Scientist: The target is a PIN domain nuclease from Pseudomonadota: MLLLDTHILVWLDQGSDLLGNRARRTIEAAYLREEVGVAAVSFWEIGTLIEQERLEFAGVLHEWRVALLNTGFIEIPPDGAIALTAVSLKNFLGDPVDRLIAATTLAEEARLVTADDRLLGHRSIRTINGMI

The starting minibinder is: RLERLRRLVEEKIAYFESIGMDPREAIRELYLYFAFSLPADLRDDSGYNFAFSADDDGEVVAKDYVIRFKKQ

All structures and binding outcomes here are computational predictions, and none has been measured.

What does I27->M + S46->D + V66->K do to the binder?

Colleague: The modelled interaction gets weaker, so the start remains the incumbent. In helix 2, residue 27 trades target T71 for N70, while loop residue 46 still only grazes target Q14. K66, in strand 2, adds a salt bridge to target E56, but binder F36 and Y65 lose some packing, which may outweigh it.

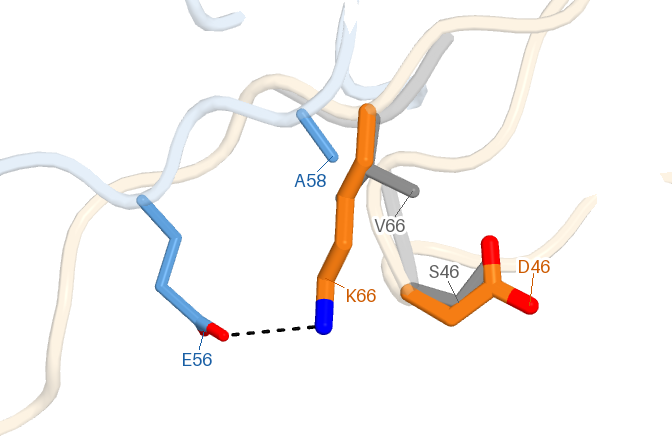
V66->K and S46->D by target E56 and A58, with old side chains gray, new ones orange and target residues blue. The close-ups each come from a single predicted structure, whose polar contacts are dashed; some don't hold up in repeat predictions, and the text doesn't count them.

Scientist: What about R28->H + S37->K?

Colleague: The modelled interaction gets stronger, and this mutant becomes the incumbent. Both changes sit in helix 2. H28 gives up arginine's salt bridge to target E34, but its ring lies against target Y31 and hydrogen-bonds to it. K37 forms a salt bridge with target E28, which serine hardly reaches. Either change could account for the gain.

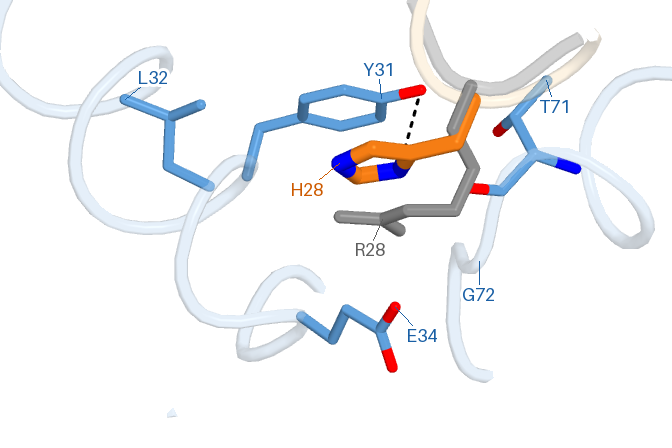
R28->H near target Y31, E34 and T71.

Scientist: And Y31->F + Y65->F?

Colleague: That makes the modelled interaction far weaker, with no reliable placement of the binder. In the incumbent, binder Y31 in helix 2 and Y65 in strand 2 both hydrogen-bond to target D13. Phenylalanine lacks the hydroxyl, so losing one or both bonds is a plausible cause.

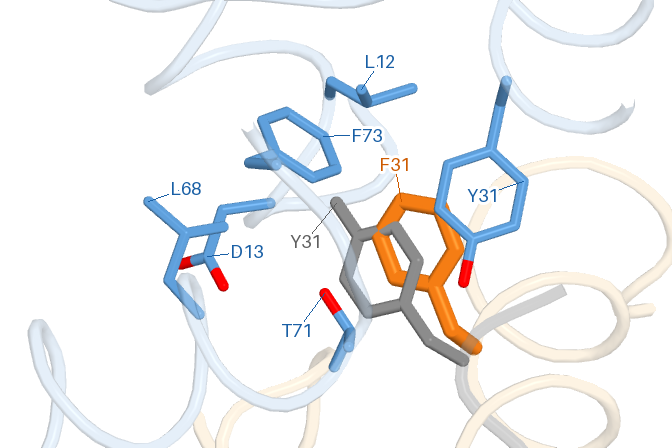
Y31->F among target D13, Y31, L68 and F73.

Scientist: How does R68->Q + F69->W fare?

Colleague: Its modelled interaction is weaker. On strand 2, Q68 replaces a salt bridge to target E56 with a hydrogen bond. The bulkier W69 reaches target L49, but loses packing against W11 and the backbone bond to Q14. Either loss could matter.

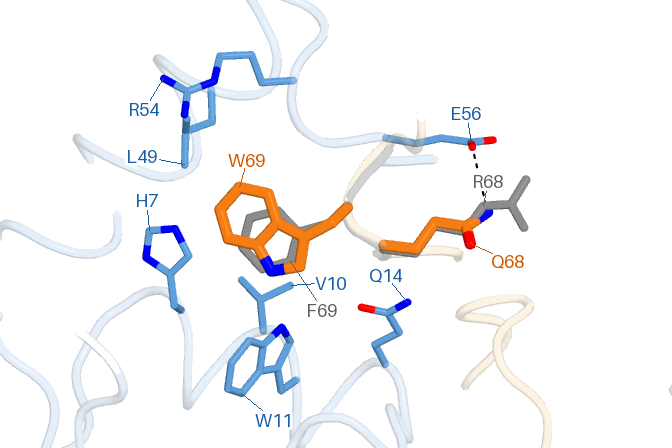
F69->W and R68->Q with target W11, Q14, L49 and E56.

Scientist: What happens with K37->E + Y65->D + I67->V?

Colleague: The modelled interaction weakens sharply, and the new contacts are uncertain. E37 would face target E28 with a like charge. Binder Y65 and I67 normally cover target F57 and W64, a nonpolar patch that probably suits neither aspartate nor the shorter valine.

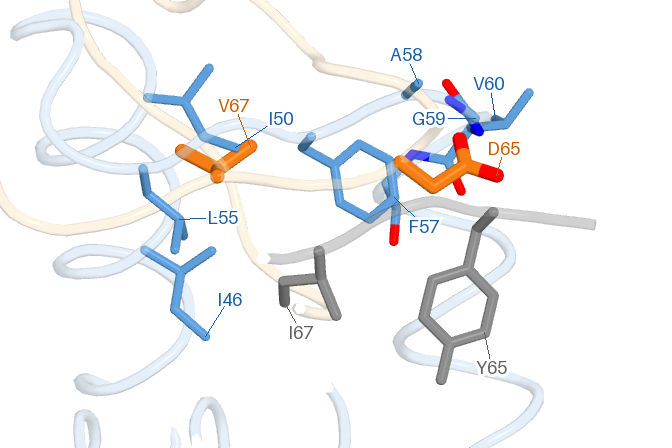
I67->V and Y65->D, laid onto the incumbent's pose, near target L55, F57 and A58.

Scientist: And F52->Q + R68->A + F69->R?

Colleague: Much weaker in the model, with no dependable arrangement. Binder F52, in strand 1, only brushes target A67, so I suspect the other changes. A68 cannot form the salt bridge to target E56, and R69 brings a charge where phenylalanine rests against target H7, V10, W11 and L55.

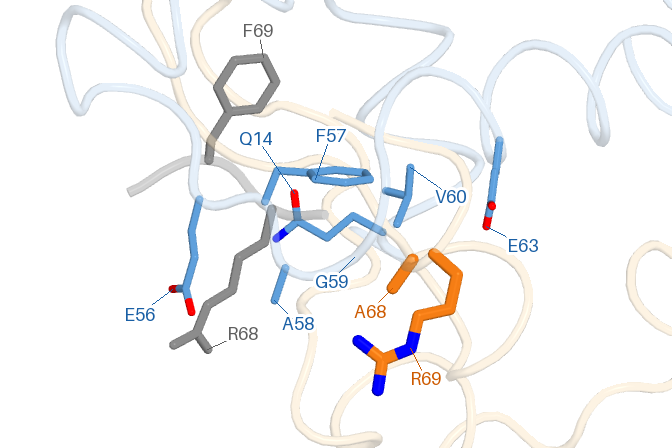
F69->R and R68->A, laid onto the incumbent's pose, with target Q14, E56 and F57.

Scientist: What does Y31->K + K37->R give?

Colleague: A far weaker modelled interaction, without a trustworthy structure. R37 keeps the positive charge that suits target E28, so binder K31 seems the likelier cause. Lysine might pair with target D13, but offers no ring to lay against target Y31, L68 and F73.

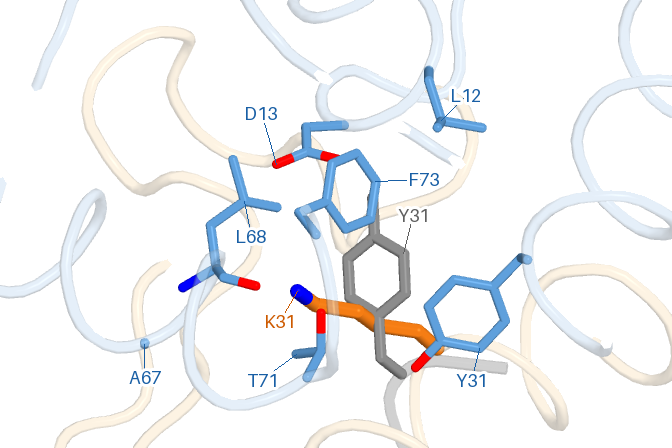
Y31->K, laid onto the incumbent's pose, among target D13, Y31, L68 and F73.

Scientist: How about L32->F + R43->W?

Colleague: The modelled interaction gets much weaker, and the binder's position is unresolved. Binder L32, in helix 2, touches target Y31 and L32, while loop residue R43 sits near the like-charged target R24. Removing that repulsion might be expected to help, so the old contacts don't explain the result.

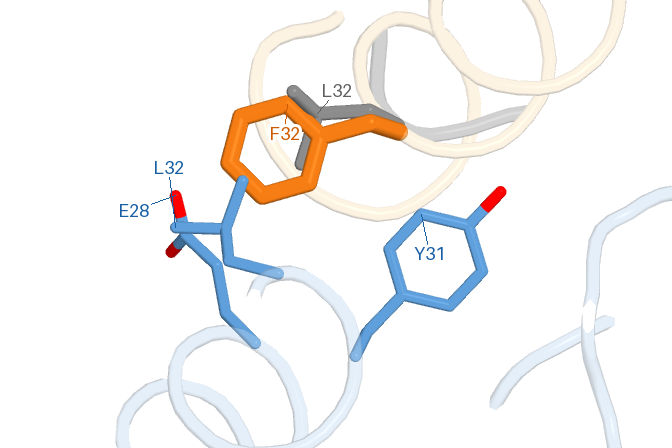
L32->F, laid onto the incumbent's pose, beside target E28, Y31 and L32.

Scientist: And Y31->H + R43->K?

Colleague: This mutant's modelled interaction is far weaker. Neither new residue keeps a consistent contact, and binder loop residues D45 and G47 lose their backbone bonds to target Q14. The smaller, more polar histidine apparently cannot replace tyrosine's packing and its bond to target D13, though K43 may contribute.

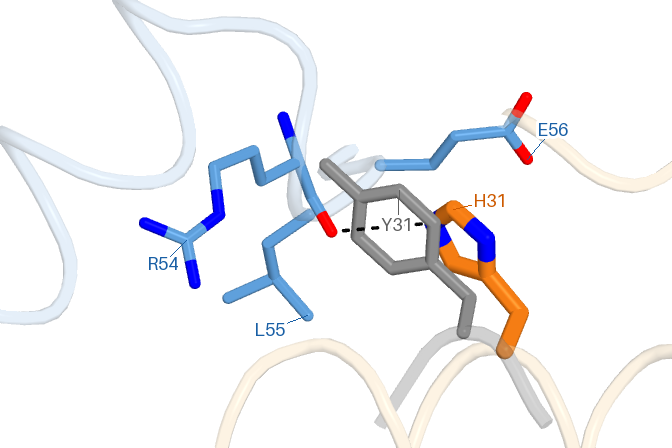
Y31->H, with the old binder laid onto the new pose, near target R54, L55 and E56.

Scientist: What comes of H28->L + Y31->F + R68->N?

Colleague: The modelled interaction weakens greatly, leaving no credible complex. Each change removes a polar group the incumbent uses: H28's ring bonds to target Y31, binder Y31's hydroxyl to target D13, and R68's charged tip to target E56. Their effects can't be separated.

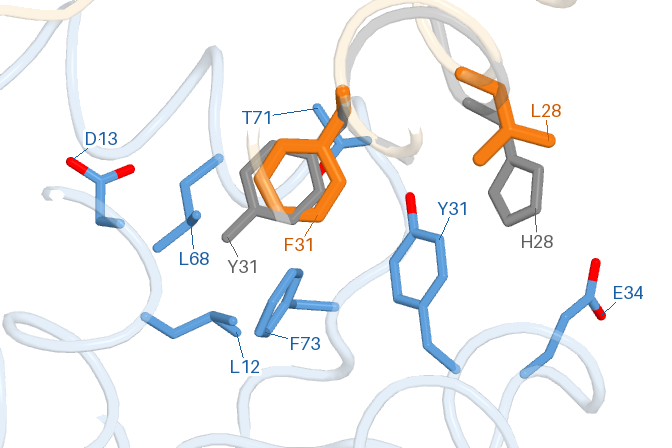
Y31->F and H28->L with target D13, Y31, E34 and T71.

Scientist: What about R68->S + F69->V?

Colleague: Far weaker in the model, and the binder shifts. S68 keeps the backbone pairing with target E56 and bonds to Q14, but loses the salt bridge. V69 merely skims target V10, W11 and L55, suggesting that a nonpolar side chain also needs enough size here.

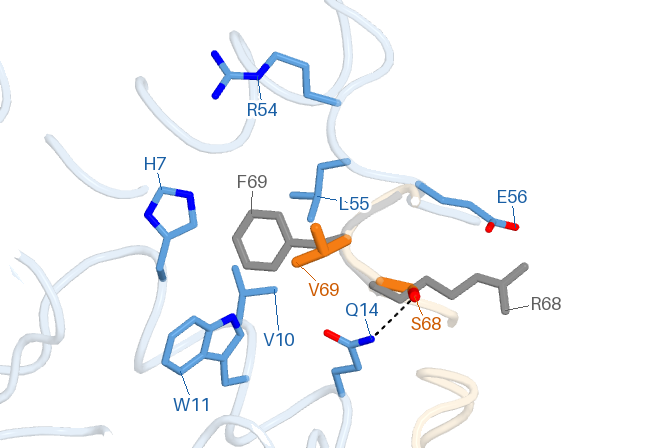
F69->V and R68->S by target V10, W11, Q14, L55 and E56.

Scientist: And D45->T + I67->W?

Colleague: The modelled interaction gets much weaker. W67 reaches target I46 and hydrogen-bonds to D13, but binder residues 45, 68 and 69 each lose a previous interaction with target Q14. The large ring may displace its neighbours on the strand, while T45 may loosen the loop.

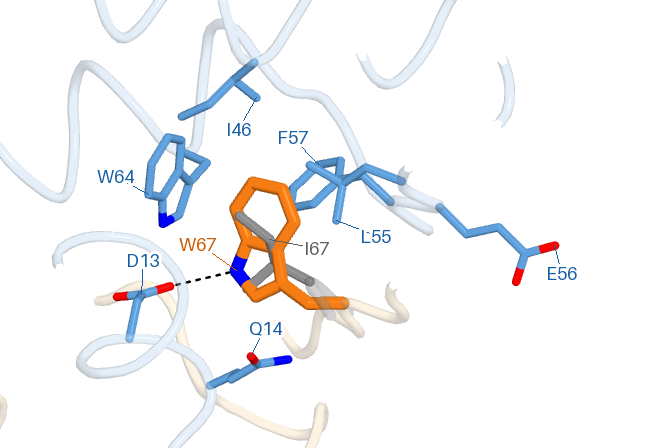
I67->W among target D13, Q14, I46, F57 and W64.

Scientist: How does R43->Y + D44->K + R68->L do?

Colleague: It leaves the modelled interaction far weaker, with no clear docking position. Binder R43 lies near target R24, and D44 scarcely meets target Q14 and G15, so these changes might act through the loop's shape. Leucine at 68 also rules out the salt bridge to target E56.

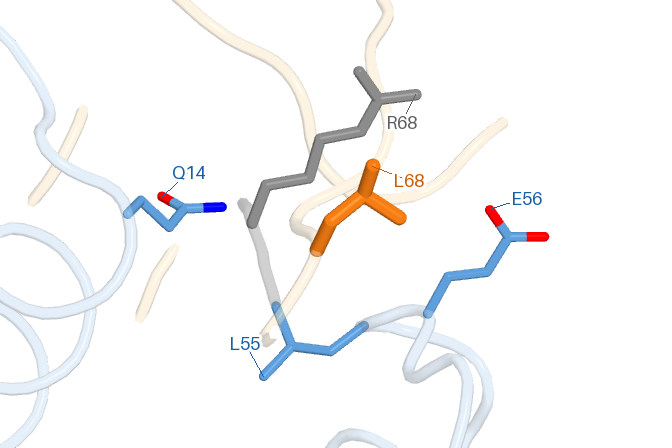
R68->L beside target Q14, L55 and E56.

Scientist: What about F36->V + F52->E + F69->M?

Colleague: The modelled interaction is much weaker, and the structure too uncertain to read. Binder F36, in helix 2, normally nestles among target L12, R24, I27, E28 and Y31, while F69 covers the patch around target V10. Losing those rings probably costs more than losing the peripheral F52.

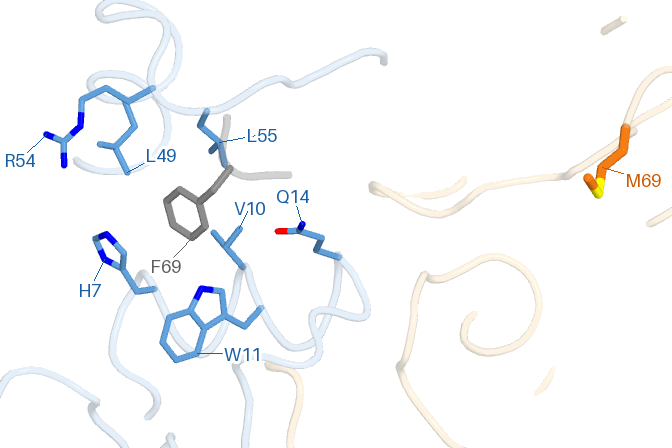
F69->M, laid onto the incumbent's pose, near target H7, V10, W11 and L55.

Scientist: And E10->D + S53->F + Y65->F?

Colleague: The modelled interaction gets stronger, and all three changes pass into the new incumbent. F53, in strand 1, lies against target E63 and A67, where serine has no lasting contact. F65 loses the hydrogen bonds to target D13 and W64 but still covers F57 and W64. Residue 10, in helix 1, stays off the interface. The added packing is the likeliest benefit, though it isn't isolated.

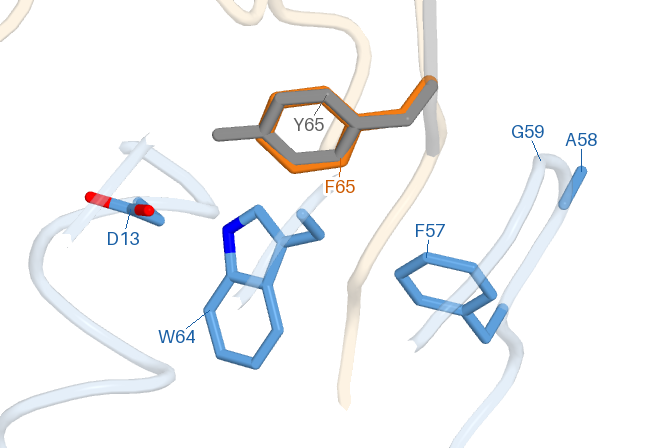
Y65->F with target D13, F57 and W64.

Scientist: What does Y31->F + N49->T + E59->N do?

Colleague: It weakens the modelled interaction. Binder F31 keeps most of its packing but loses the bond to target D13. T49, in strand 1, adds its own bond to that side chain, apparently without compensating, and binder D45 and G47 let go of target Q14. Residue 59, in strand 2, has no stable contact either way.

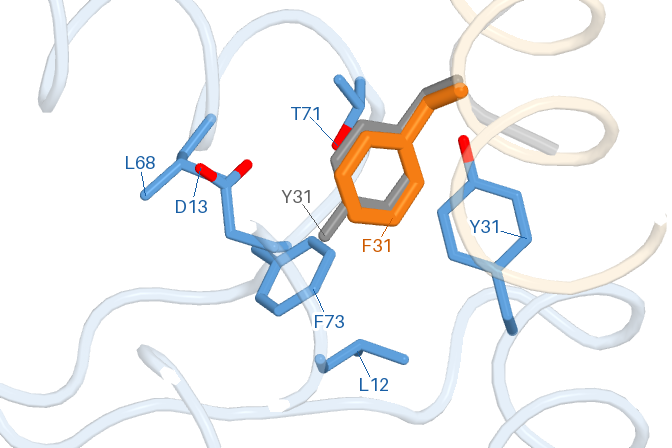
Y31->F among target L12, D13, Y31 and F73.

Scientist: How about I27->M + N49->T + V66->K?

Colleague: The modelled interaction comes out weaker. M27 keeps target N70 but loses T71, and T49 loses asparagine's bond to the backbone of target D13. K66 again forms a salt bridge with target E56, but any benefit seems too small to offset the losses.

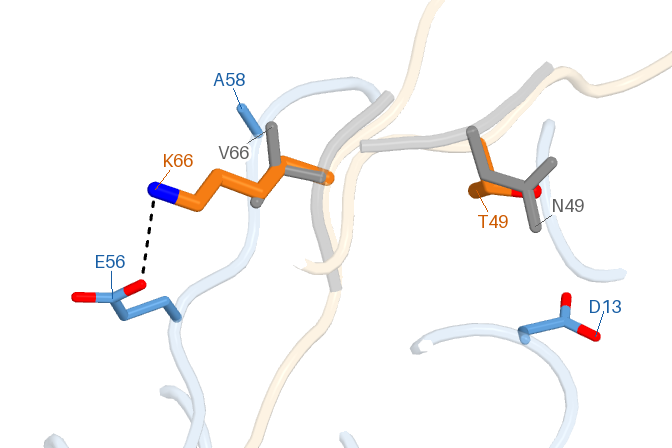
V66->K and N49->T near target D13, E56 and A58.

Scientist: And I27->M + L32->Y + A40->K?

Colleague: The modelled interaction is essentially unchanged, so the incumbent stays. M27 again loses target T71, Y32 adds packing and a hydrogen bond to target E28, and loop residue 40 stays clear. Gain and loss may cancel. A ring evidently fits at binder position 32, so bulk alone can't explain the earlier L32->F mutant.

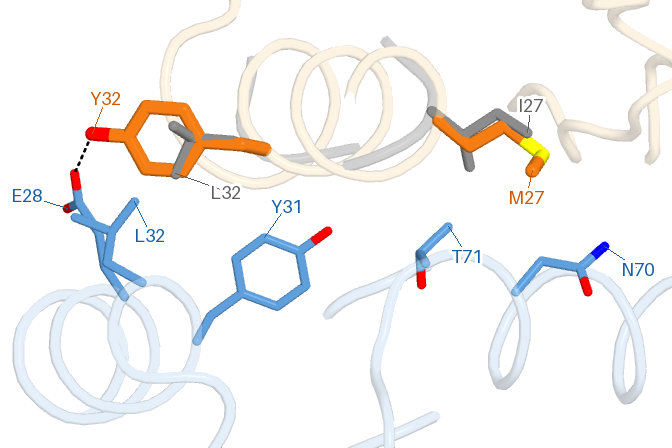
L32->Y and I27->M with target E28, Y31, L32, N70 and T71.

Scientist: What happens with Y31->F + N49->T?

Colleague: The modelled interaction gets far weaker. Binder F31 again loses the bond to target D13, T49 gains one, and the loop's bonds to target Q14 disappear. The contacts don't explain why the drop is larger without E59->N.

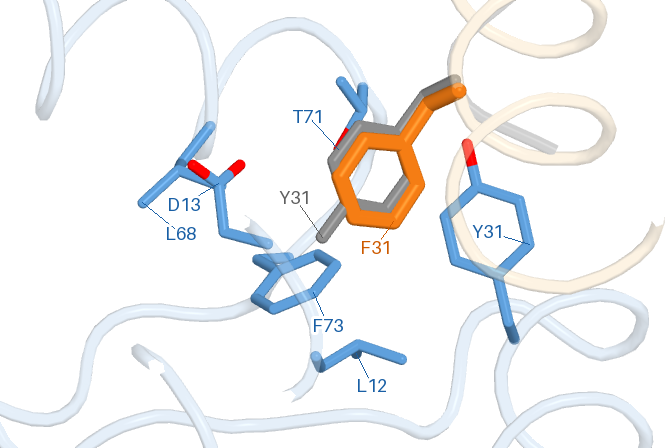
Y31->F beside target D13, Y31, L68 and T71.

Scientist: Which design is best overall?

Colleague: The incumbent carrying E10->D + R28->H + S37->K + S53->F + Y65->F, with a confidently predicted interface and a stronger modelled interaction than the start: RLERLRRLVDEKIAYFESIGMDPREAIHELYLYFAFKLPADLRDDSGYNFAFFADDDGEVVAKDFVIRFKKQ

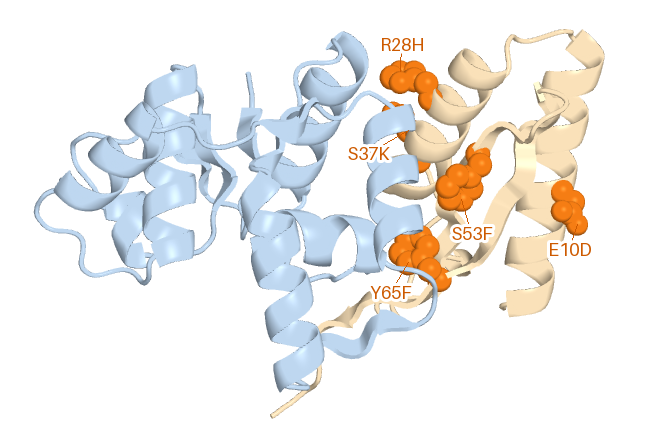
The whole final complex, with the target pale blue, the binder pale orange and side chains that differ from the start as orange spheres.

Scientist: What does this target want from a binder?

Colleague: The predictions favor a strand whose backbone pairs with target R54, E56 and A58. It carries an aromatic ring at 65 and isoleucine at 67 over target F57 and W64, arginine at 68 beside target E56, and phenylalanine at 69 against target V10 and W11.

On helix 2, they favor tyrosine at 31, bonding to target D13, and phenylalanine at 36 for packing. Binder H28 against target Y31, K37 opposite target E28, and strand 1's F53 over target A67 all accompany gains, though none is tested alone.

Every mutant replacing binder Y31, I67, R68 or F69 has a weaker modelled interaction, always alongside other changes. The predictions argue against disturbing those residues or the loop's backbone bonds to target Q14, even in exchange for a new contact nearby.